Engineer: The target is a DUF3081 domain-containing protein from Kangiella: MSTDIDIRQALRVFQIIVEQGERRGNRHYFKGIYATSGFDGYDVELTDEKVTLSIYFHSRFDLGYKNQLDKEAFLDRIAKIDALRKSKASE

The starting design is an antibody Fv: VH: QVQLVQSGAEVKKPGSSVKVSCKASGYDFTFYDISWVRQAPGQGLEYLGIIYQIIRNENYNEKFKGRVTITADKSTSTAYMELSSLRSEDTAVYYCARTPTFLLSEDEDMDVWGQGTMVTVSS VL: DVVMTQSPLSLPVTLGQPASISCRSSQSLVDSNGYTLLYWFQQRPGQSPRRLIYKVSNRDSGVPDRFSGSGSGTDFTLKISRVEAEDVGVYYCMQSLRGQRTFGQGTKLEIK

Backbone model:
Amino acid sequence: MSTDIDIRQALRVFQIIVEQGERRGNRHYFKGIYATSGFDGYDVELTDEKVTLSIYFHSRFDLGYKNQLDKEAFLDRIAKIDALRKSKASE
Amino acid sequence: QVQLVQSGAEVKKPGSSVKVSCKASGYDFTFYDISWVRQAPGQGLEYLGIIYQIIRNENYNEKFKGRVTITADKSTSTAYMELSSLRSEDTAVYYCARTPTFLLSEDEDMDVWGQGTMVTVSS
Amino acid sequence: DVVMTQSPLSLPVTLGQPASISCRSSQSLVDSNGYTLLYWFQQRPGQSPRRLIYKVSNRDSGVPDRFSGSGSGTDFTLKISRVEAEDVGVYYCMQSLRGQRTFGQGTKLEIK
Repeated sequence: MSTDIDIRQALRVFQIIVEQGERRGNRHYFKGIYATSGFDGYDVELTDEKVTLSIYFHSRFDLGYKNQLDKEAFLDRIAKIDALRKSKASE
Repeated sequence: QVQLVQSGAEVKKPGSSVKVSCKASGYDFTFYDISWVRQAPGQGLEYLGIIYQIIRNENYNEKFKGRVTITADKSTSTAYMELSSLRSEDTAVYYCARTPTFLLSEDEDMDVWGQGTMVTVSS
Repeated sequence: DVVMTQSPLSLPVTLGQPASISCRSSQSLVDSNGYTLLYWFQQRPGQSPRRLIYKVSNRDSGVPDRFSGSGSGTDFTLKISRVEAEDVGVYYCMQSLRGQRTFGQGTKLEIK
């Protein structure tokens, strides 16, 4: 059974990192997550350097991780960054 | 209610430029791209290009290379198409259409269209 | 360039009768993920185009079930099981393989 990934949330977080994060080489960094685009500019990558989420055409994705704890920590971090939008919006 | 509302009709002279706006409402602008299509009187549909909002990049029909520029302003949820060096054969209705981001696309390509903007090029 | 060829270009139909529109591509429309990137649009007189069908056979929300799409590879069909007066207009197929879009010439459906 594959685990559902909230692709919309991941894309929101990508935009937060690009807009609010610090540029580091060809990537942007924000609160533990790096964001970058693929070589041709048609895919998106988020990573905490232990777990890597790659998103391509048609909601296809790849999630690279070694163990369940790393995966869970990564997804929790994504959700926490996304929550910063909700706090700002409620103002 | 999802809407794309375009700027009004234009009459232009050959050699000039036109800039058509397309204001989006009723949805999250950042998850959709804006495509542009034209239709000359009595003719079929012709693709001009797209702006990919998430990756901040554009793709154009090679036929219009160097003459078409597509931009977007996220703060106003408005996309723009500018066509330069106008000729009489550029007389057409210009449409914007939203395209779900290819990164999420389960309902792909041009699902909602603007009302169209007539551009007439005459001397 | 992917060329899209529609047939017929003019389609007079009696109310209540079926209609069928053919669309052929100069190359396969199957992308690297296995999706077939073929779309159908309807343009009623004086209106903007409206998407009817995406990815060969999927009806958009609000599109009557009398419309159906089928096909594979390079050969595709739009069918209307029982033509109604509101179906008058021009129908276009479109491909979007590799991010480029090309349309068929259009098929004008009229009630005879």

How does it sit on the target?

Analyst: It has no reliably predicted pose. The structures and binding effects discussed here all come from computation, not measurement. HC and LC mark the binder's heavy and light chains, and residues without either label belong to the target. Numbering is sequential along each chain.

Engineer: What does LC Y35N do as a first step?

Analyst: Predicted affinity stays about level, and the edit is dropped. A small amide replaces an aromatic ring in CDR-L1, but neither version has a dependable pose, so there are no contacts to interpret.

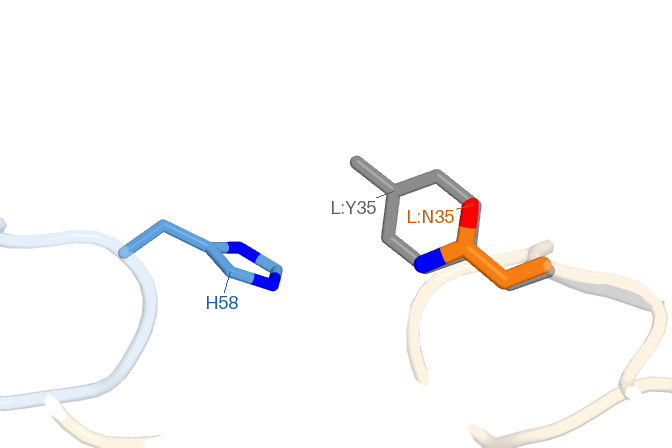
LC Y35N is shown with target His58 in blue, the old side chain in gray and the new one in orange, with the old binder laid onto the new pose. In every panel, a dashed line is a polar contact in that particular model; the description keeps to bonds found in a majority of the models.

Engineer: And HC I55T, in CDR-H2?

Analyst: Predicted affinity rises, and this becomes the working design. A pose now emerges, with HC Thr55 against Ser37 on a target strand and Gly41 in a loop. Threonine is branched like isoleucine but smaller and more polar, which may suit that spot, though there is no trustworthy earlier pose for comparison.

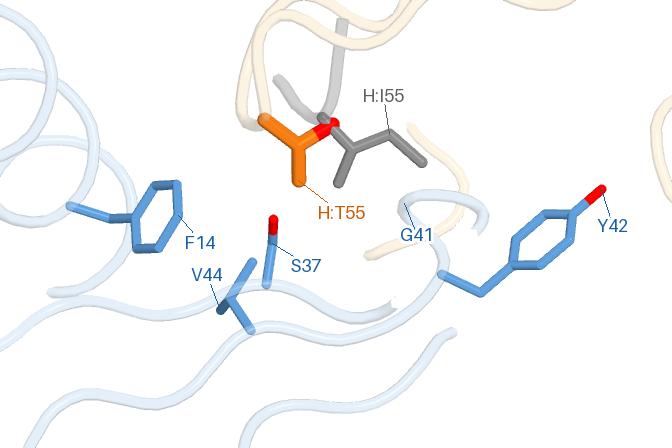
HC I55T is shown with target Phe14, Ser37, Gly41, Tyr42 and Val44.

Engineer: What about HC L103F, in CDR-H3?

Analyst: It brings a large rise in predicted affinity and is kept. The leucine touches target Leu11, Ile55 and Tyr56. Phenylalanine holds these and also reaches Tyr42, Asp43 and Val44, while its backbone hydrogen-bonds to the backbone of His58 as well as Ser59. The ring seems to fill a largely hydrophobic pocket between helix and strands more completely.

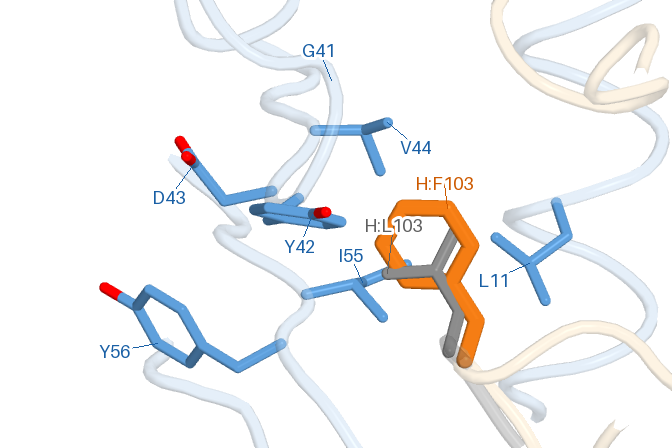
HC L103F is shown among target Leu11, Tyr42, Asp43, Val44, Ile55 and Tyr56.

Engineer: How does HC T30S + HC N57K + LC L37Y + LC S96G fare?

Analyst: Predicted affinity rises, and all four are carried forward. HC Asn57 only skims Ser37 and the loop from Phe39 to Gly41, whereas the lysine settles against Gly41. HC Tyr52 also gains contact with Tyr42. LC Tyr37 grazes His58, where leucine had no stable contact. HC position 30 still just brushes Gln15, and LC position 96 has no steady partner either way. No single edit can take the credit.

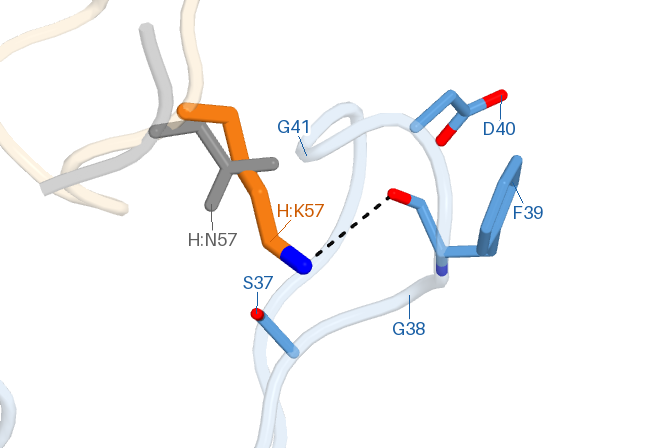
HC N57K is shown beside the target stretch from Ser37 to Gly41.

Engineer: What happens with HC T101F?

Analyst: Predicted affinity falls sharply, so threonine stays. It has no lasting target contact, and the new ring merely grazes Gln15. Despite new hydrogen bonds elsewhere, HC Phe31 loses Leu11, HC Gln53 loses its bond to Gln15, and HC Arg56 loses its salt bridge with Glu19. Bulk at this CDR-H3 position may displace the neighboring loops.

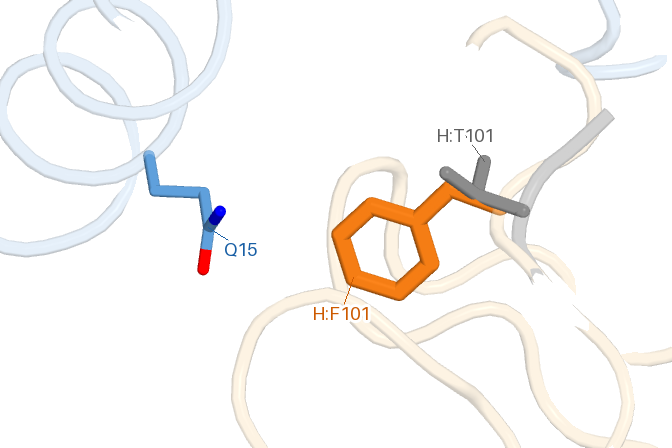
HC T101F is shown with target Gln15.

Engineer: And HC F31L + LC G99K?

Analyst: The pair is discarded after a steep fall in predicted affinity. In CDR-H1, HC Phe31 lies along the helix at Arg8, Leu11 and Arg12, while leucine reaches only Arg8. In CDR-L3, LC Lys99 rests against Tyr42 in place of glycine's backbone hydrogen bond. Poorer coverage of the helix is a plausible cause, but this step cannot separate the edits.

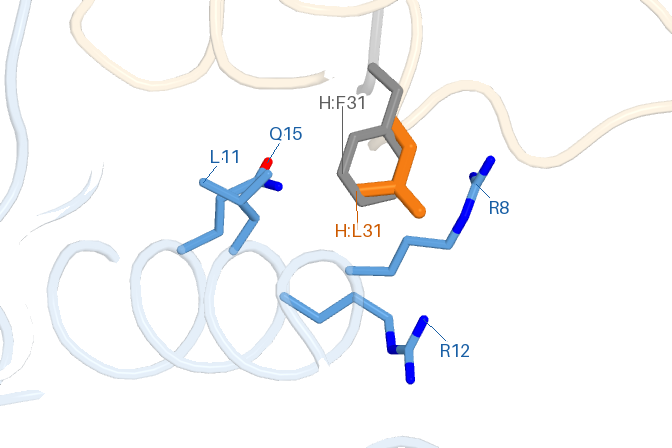
HC F31L is shown with target Arg8, Leu11, Arg12 and Gln15.

Engineer: What about HC Y52I + LC G99K?

Analyst: Predicted affinity rises, and both join the working design. HC Ile52 keeps the tyrosine's contact with Tyr42, and LC Lys99 lies against both Tyr42 and Phe57, where its long aliphatic stem may suit the rings. HC Ser30 gains a hydrogen bond to Gln15, HC Thr55 gains one to Gly41, and HC Lys57 meets Asp40, though other polar links go, including the Glu19 salt bridge. Since LC G99K appears in both steps, HC F31L looks the likelier cause of the previous fall.

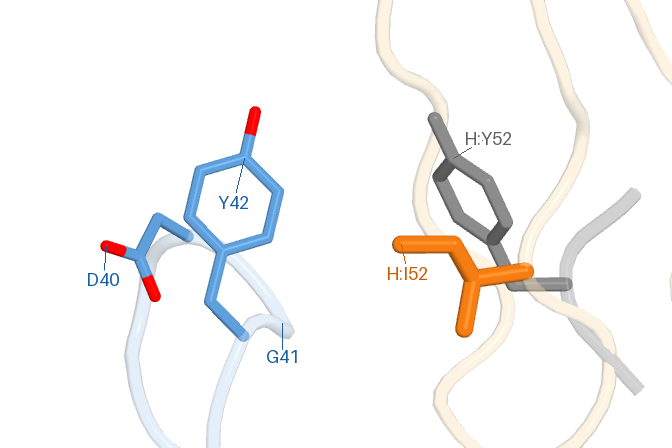
HC Y52I is shown with target Asp40, Gly41 and Tyr42.

Engineer: What comes of HC F103W + HC S105T?

Analyst: Predicted affinity falls a long way, and neither is kept. Tryptophan sits against Phe57 and His58, outside the pocket that phenylalanine fills. HC Ser105 touches His58 and hydrogen-bonds to Ser59, but threonine holds neither. The indole may be too large for the pocket, although the threonine could share the blame.

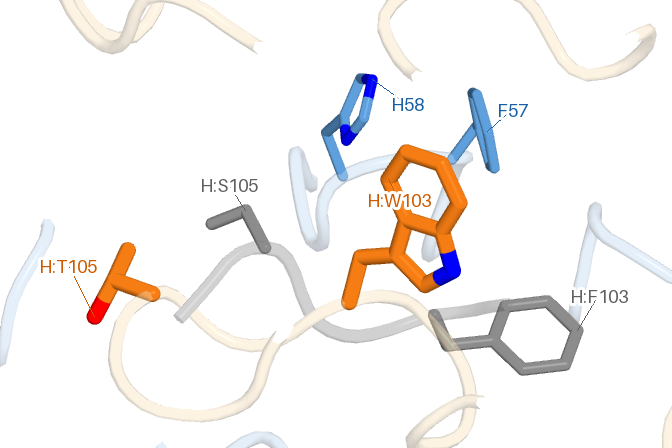
HC F103W + HC S105T is shown with target Phe57 and His58, the old binder laid onto the new pose.

Engineer: And HC T55F?

Analyst: Threonine stays, because predicted affinity falls heavily. The ring keeps Ser37 and reaches Phe14 and Val44, but gives up the hydrogen bond to the Gly41 backbone. Farther off, HC Phe102 loses its backbone bond to His58, and HC Asp107 its salt bridge with Arg8. Making room for the ring seems to shift the wider interface.

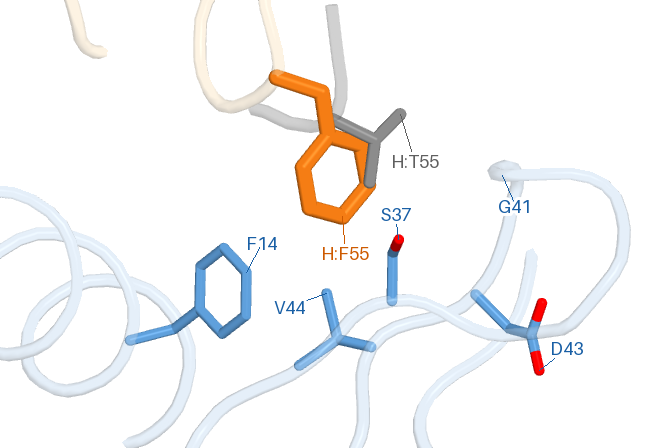
HC T55F is shown with target Phe14, Ser37, Gly41 and Val44.

Engineer: How about HC I52Y + HC F102M?

Analyst: There is a large fall in predicted affinity, and the working design stands. The contacts explain little of it. HC position 52 still touches Tyr42, and methionine retains phenylalanine's contacts with Tyr42, Phe57 and the His58 backbone. The visible losses are indirect: HC Ile54 leaves Gln15, and HC Ser105 loses a hydrogen bond to Ser59.

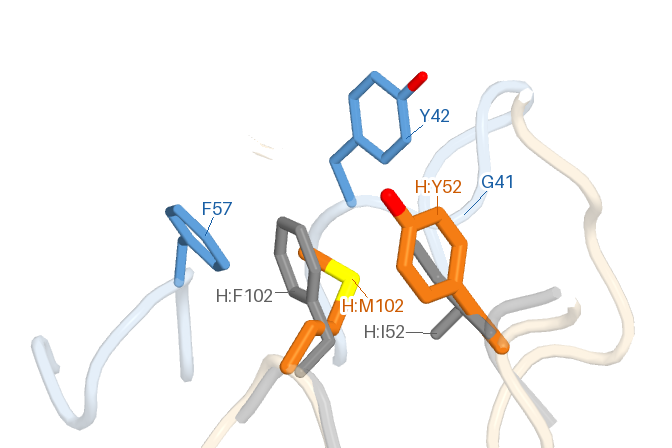
HC I52Y + HC F102M is shown with target Gly41, Tyr42 and Phe57.

Engineer: What does HC F102V + HC F103V + HC L104M + LC G96S do?

Analyst: Predicted affinity falls steeply, and the set is dropped. HC Val102 moves from Tyr42 and Phe57 to Ile7 and Leu11, and HC Val103 only brushes Ser59. HC Leu104 covers Ile7, Arg8 and Leu11, while methionine finds no steady partner. LC Ser96 preserves glycine's backbone bond to His58. CDR-H3 appears to lose its seating, perhaps because valines cannot fill the space of the rings.

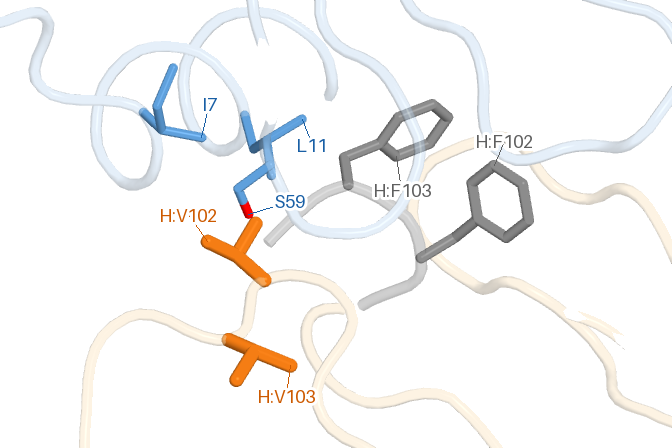
HC F102V + HC F103V is shown with target Ile7, Leu11 and Ser59, the old binder laid onto the new pose.

Engineer: And HC T55Q + HC S105G + HC D107N + LC G96D?

Analyst: Predicted affinity falls far below the working design's, so none is adopted. HC Gln55 adds contacts with Phe14, Val44 and the Asp43 backbone. However, HC Gly105 trades the Ser59 hydrogen bonds for a backbone bond to His58, neutral HC Asn107 loses the Arg8 salt bridge, and LC Asp96 lets go of His58. The bridge from LC Asp31 to Arg60 also breaks. These polar losses probably outweigh the gains.

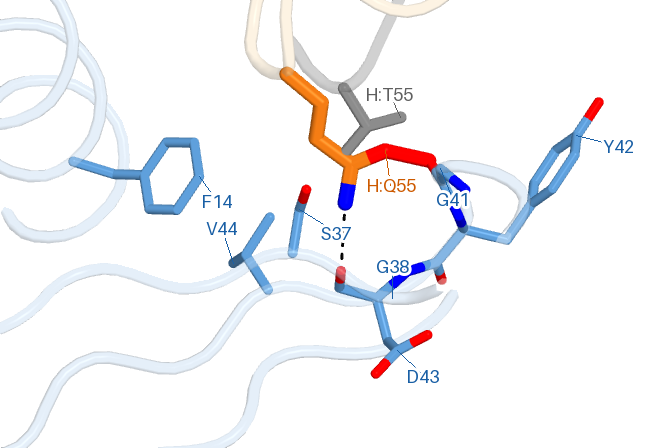
HC T55Q is shown with target Phe14, Ser37, Gly41, Asp43 and Val44.

Engineer: What about HC F102H?

Analyst: Predicted affinity hardly moves, and phenylalanine is retained. Histidine loses Tyr42 but keeps Phe57 and the His58 backbone bond. It also gains a backbone bond to Ser59 as HC Phe103 loses its own. A more polar flat ring seems acceptable here.

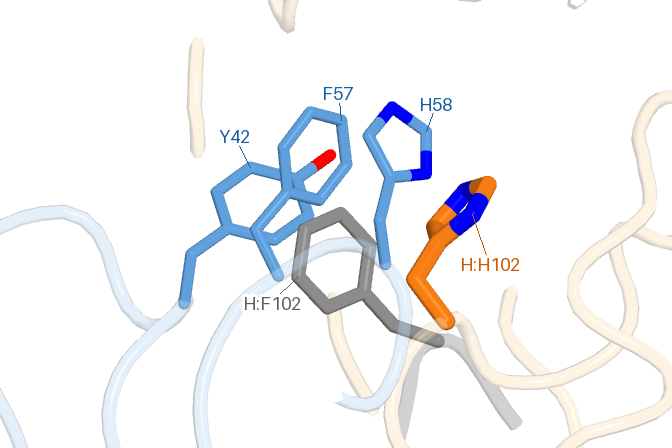
HC F102H is shown with target Tyr42, Phe57 and His58.

Engineer: How does HC T55I + HC F102Y + LC S32T + LC K99H compare?

Analyst: It leaves predicted affinity about the same and is not carried forward. HC Tyr102 reproduces phenylalanine's contacts. HC Ile55 exchanges Ser37 and Gly41 for Phe14 and Tyr42, while HC Lys57 takes over the bond to the Gly41 backbone, which may explain why isoleucine is tolerated in this setting. LC His99 keeps Phe57 but not Tyr42, and LC position 32 still only grazes Arg60.

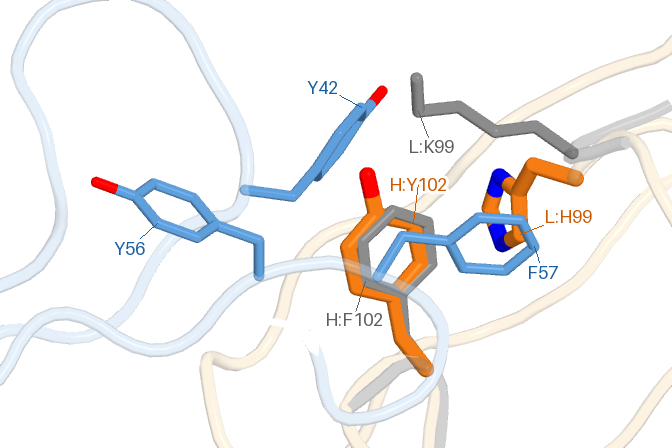
HC F102Y + LC K99H is shown with target Tyr42, Tyr56 and Phe57.

Engineer: What follows from HC F31D + HC N59V + HC F103A + LC D31S?

Analyst: A large fall in predicted affinity rules the set out. HC Asp31 loses hydrophobic Leu11, and HC Val59 touches Asp40 and Tyr42 without asparagine's hydrogen bond. HC Ala103 leaves the pocket for Phe57 and His58, and LC Ser31 forfeits the Arg60 salt bridge. Any of these could contribute.

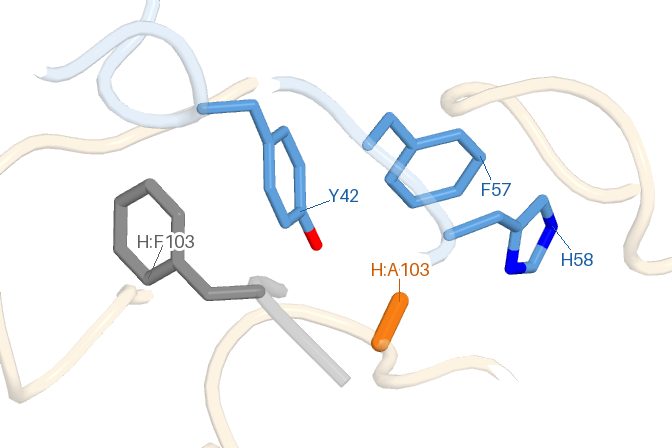
HC F103A is shown with target Tyr42, Phe57 and His58, the old binder laid onto the new pose.

Engineer: And HC L104K?

Analyst: Predicted affinity falls sharply, so leucine remains. It nestles against Ile7, Arg8 and Leu11, whereas lysine only skims Arg8 and Ser59. HC Phe31 loses Leu11 too. A positive charge is probably ill suited to a hydrophobic patch beside an arginine.

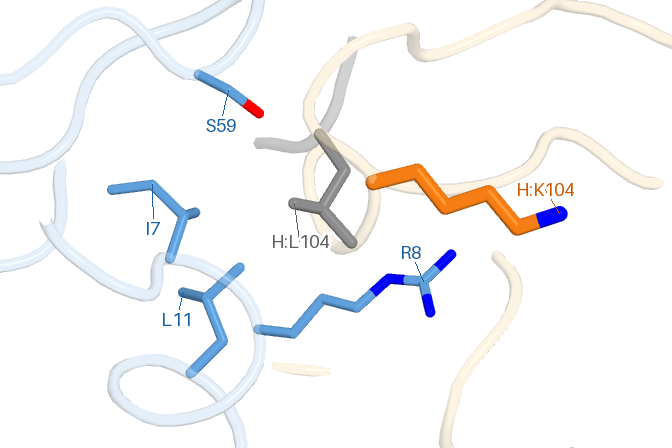
HC L104K is shown with target Ile7, Arg8, Leu11 and Ser59.

Engineer: Which design comes out best overall?

Analyst: The working design from step seven, whose predicted affinity is far above the start's and whose modelled interface is confident. It carries HC T30S + HC Y52I + HC I55T + HC N57K + HC L103F + LC L37Y + LC S96G + LC G99K.

Its sequence is: VH: QVQLVQSGAEVKKPGSSVKVSCKASGYDFSFYDISWVRQAPGQGLEYLGIIIQITRKENYNEKFKGRVTITADKSTSTAYMELSSLRSEDTAVYYCARTPTFFLSEDEDMDVWGQGTMVTVSS VL: DVVMTQSPLSLPVTLGQPASISCRSSQSLVDSNGYTYLYWFQQRPGQSPRRLIYKVSNRDSGVPDRFSGSGSGTDFTLKISRVEAEDVGVYYCMQGLRKQRTFGQGTKLEIK

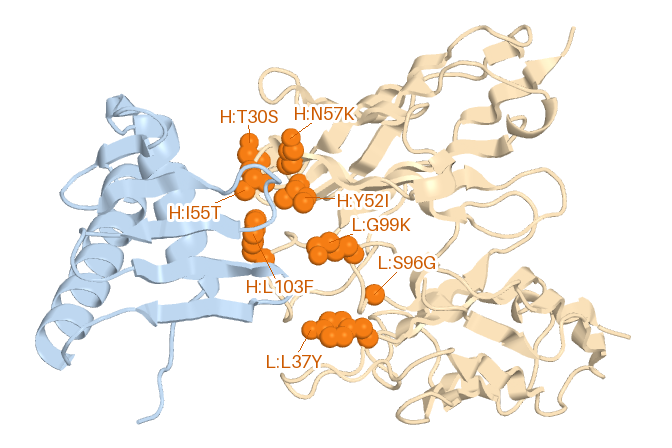
The whole final complex is shown with the target in pale blue, the binder in pale orange and the side chains that differ from the start as orange spheres.

Engineer: What does this target want from a binder?

Analyst: The predictions favor a hydrophobic CDR-H3 tip whose backbone pairs with His58 and Ser59. The clearest preferences are HC Phe103, in the pocket lined by Leu11, Val44, Ile55 and Tyr56, and HC Leu104 against the helix. HC position 102 accepts phenylalanine, histidine and apparently tyrosine beside Phe57.

Around that core, they favor HC Phe31 on Leu11, a compact residue such as threonine at HC position 55, and HC Ile52, HC Asn59 and LC Lys99 around Tyr42. Acidic HC Asp107 and LC Asp31 complement Arg8 and Arg60. Most of these outer preferences rest on combined edits and are less certain.

The predictions argue against phenylalanine at HC positions 55 and 101, lysine at HC position 104 and, with less certainty, anything much larger or smaller than phenylalanine at HC position 103. Extra local contacts do not seem to pay when they unsettle the rest of the interface.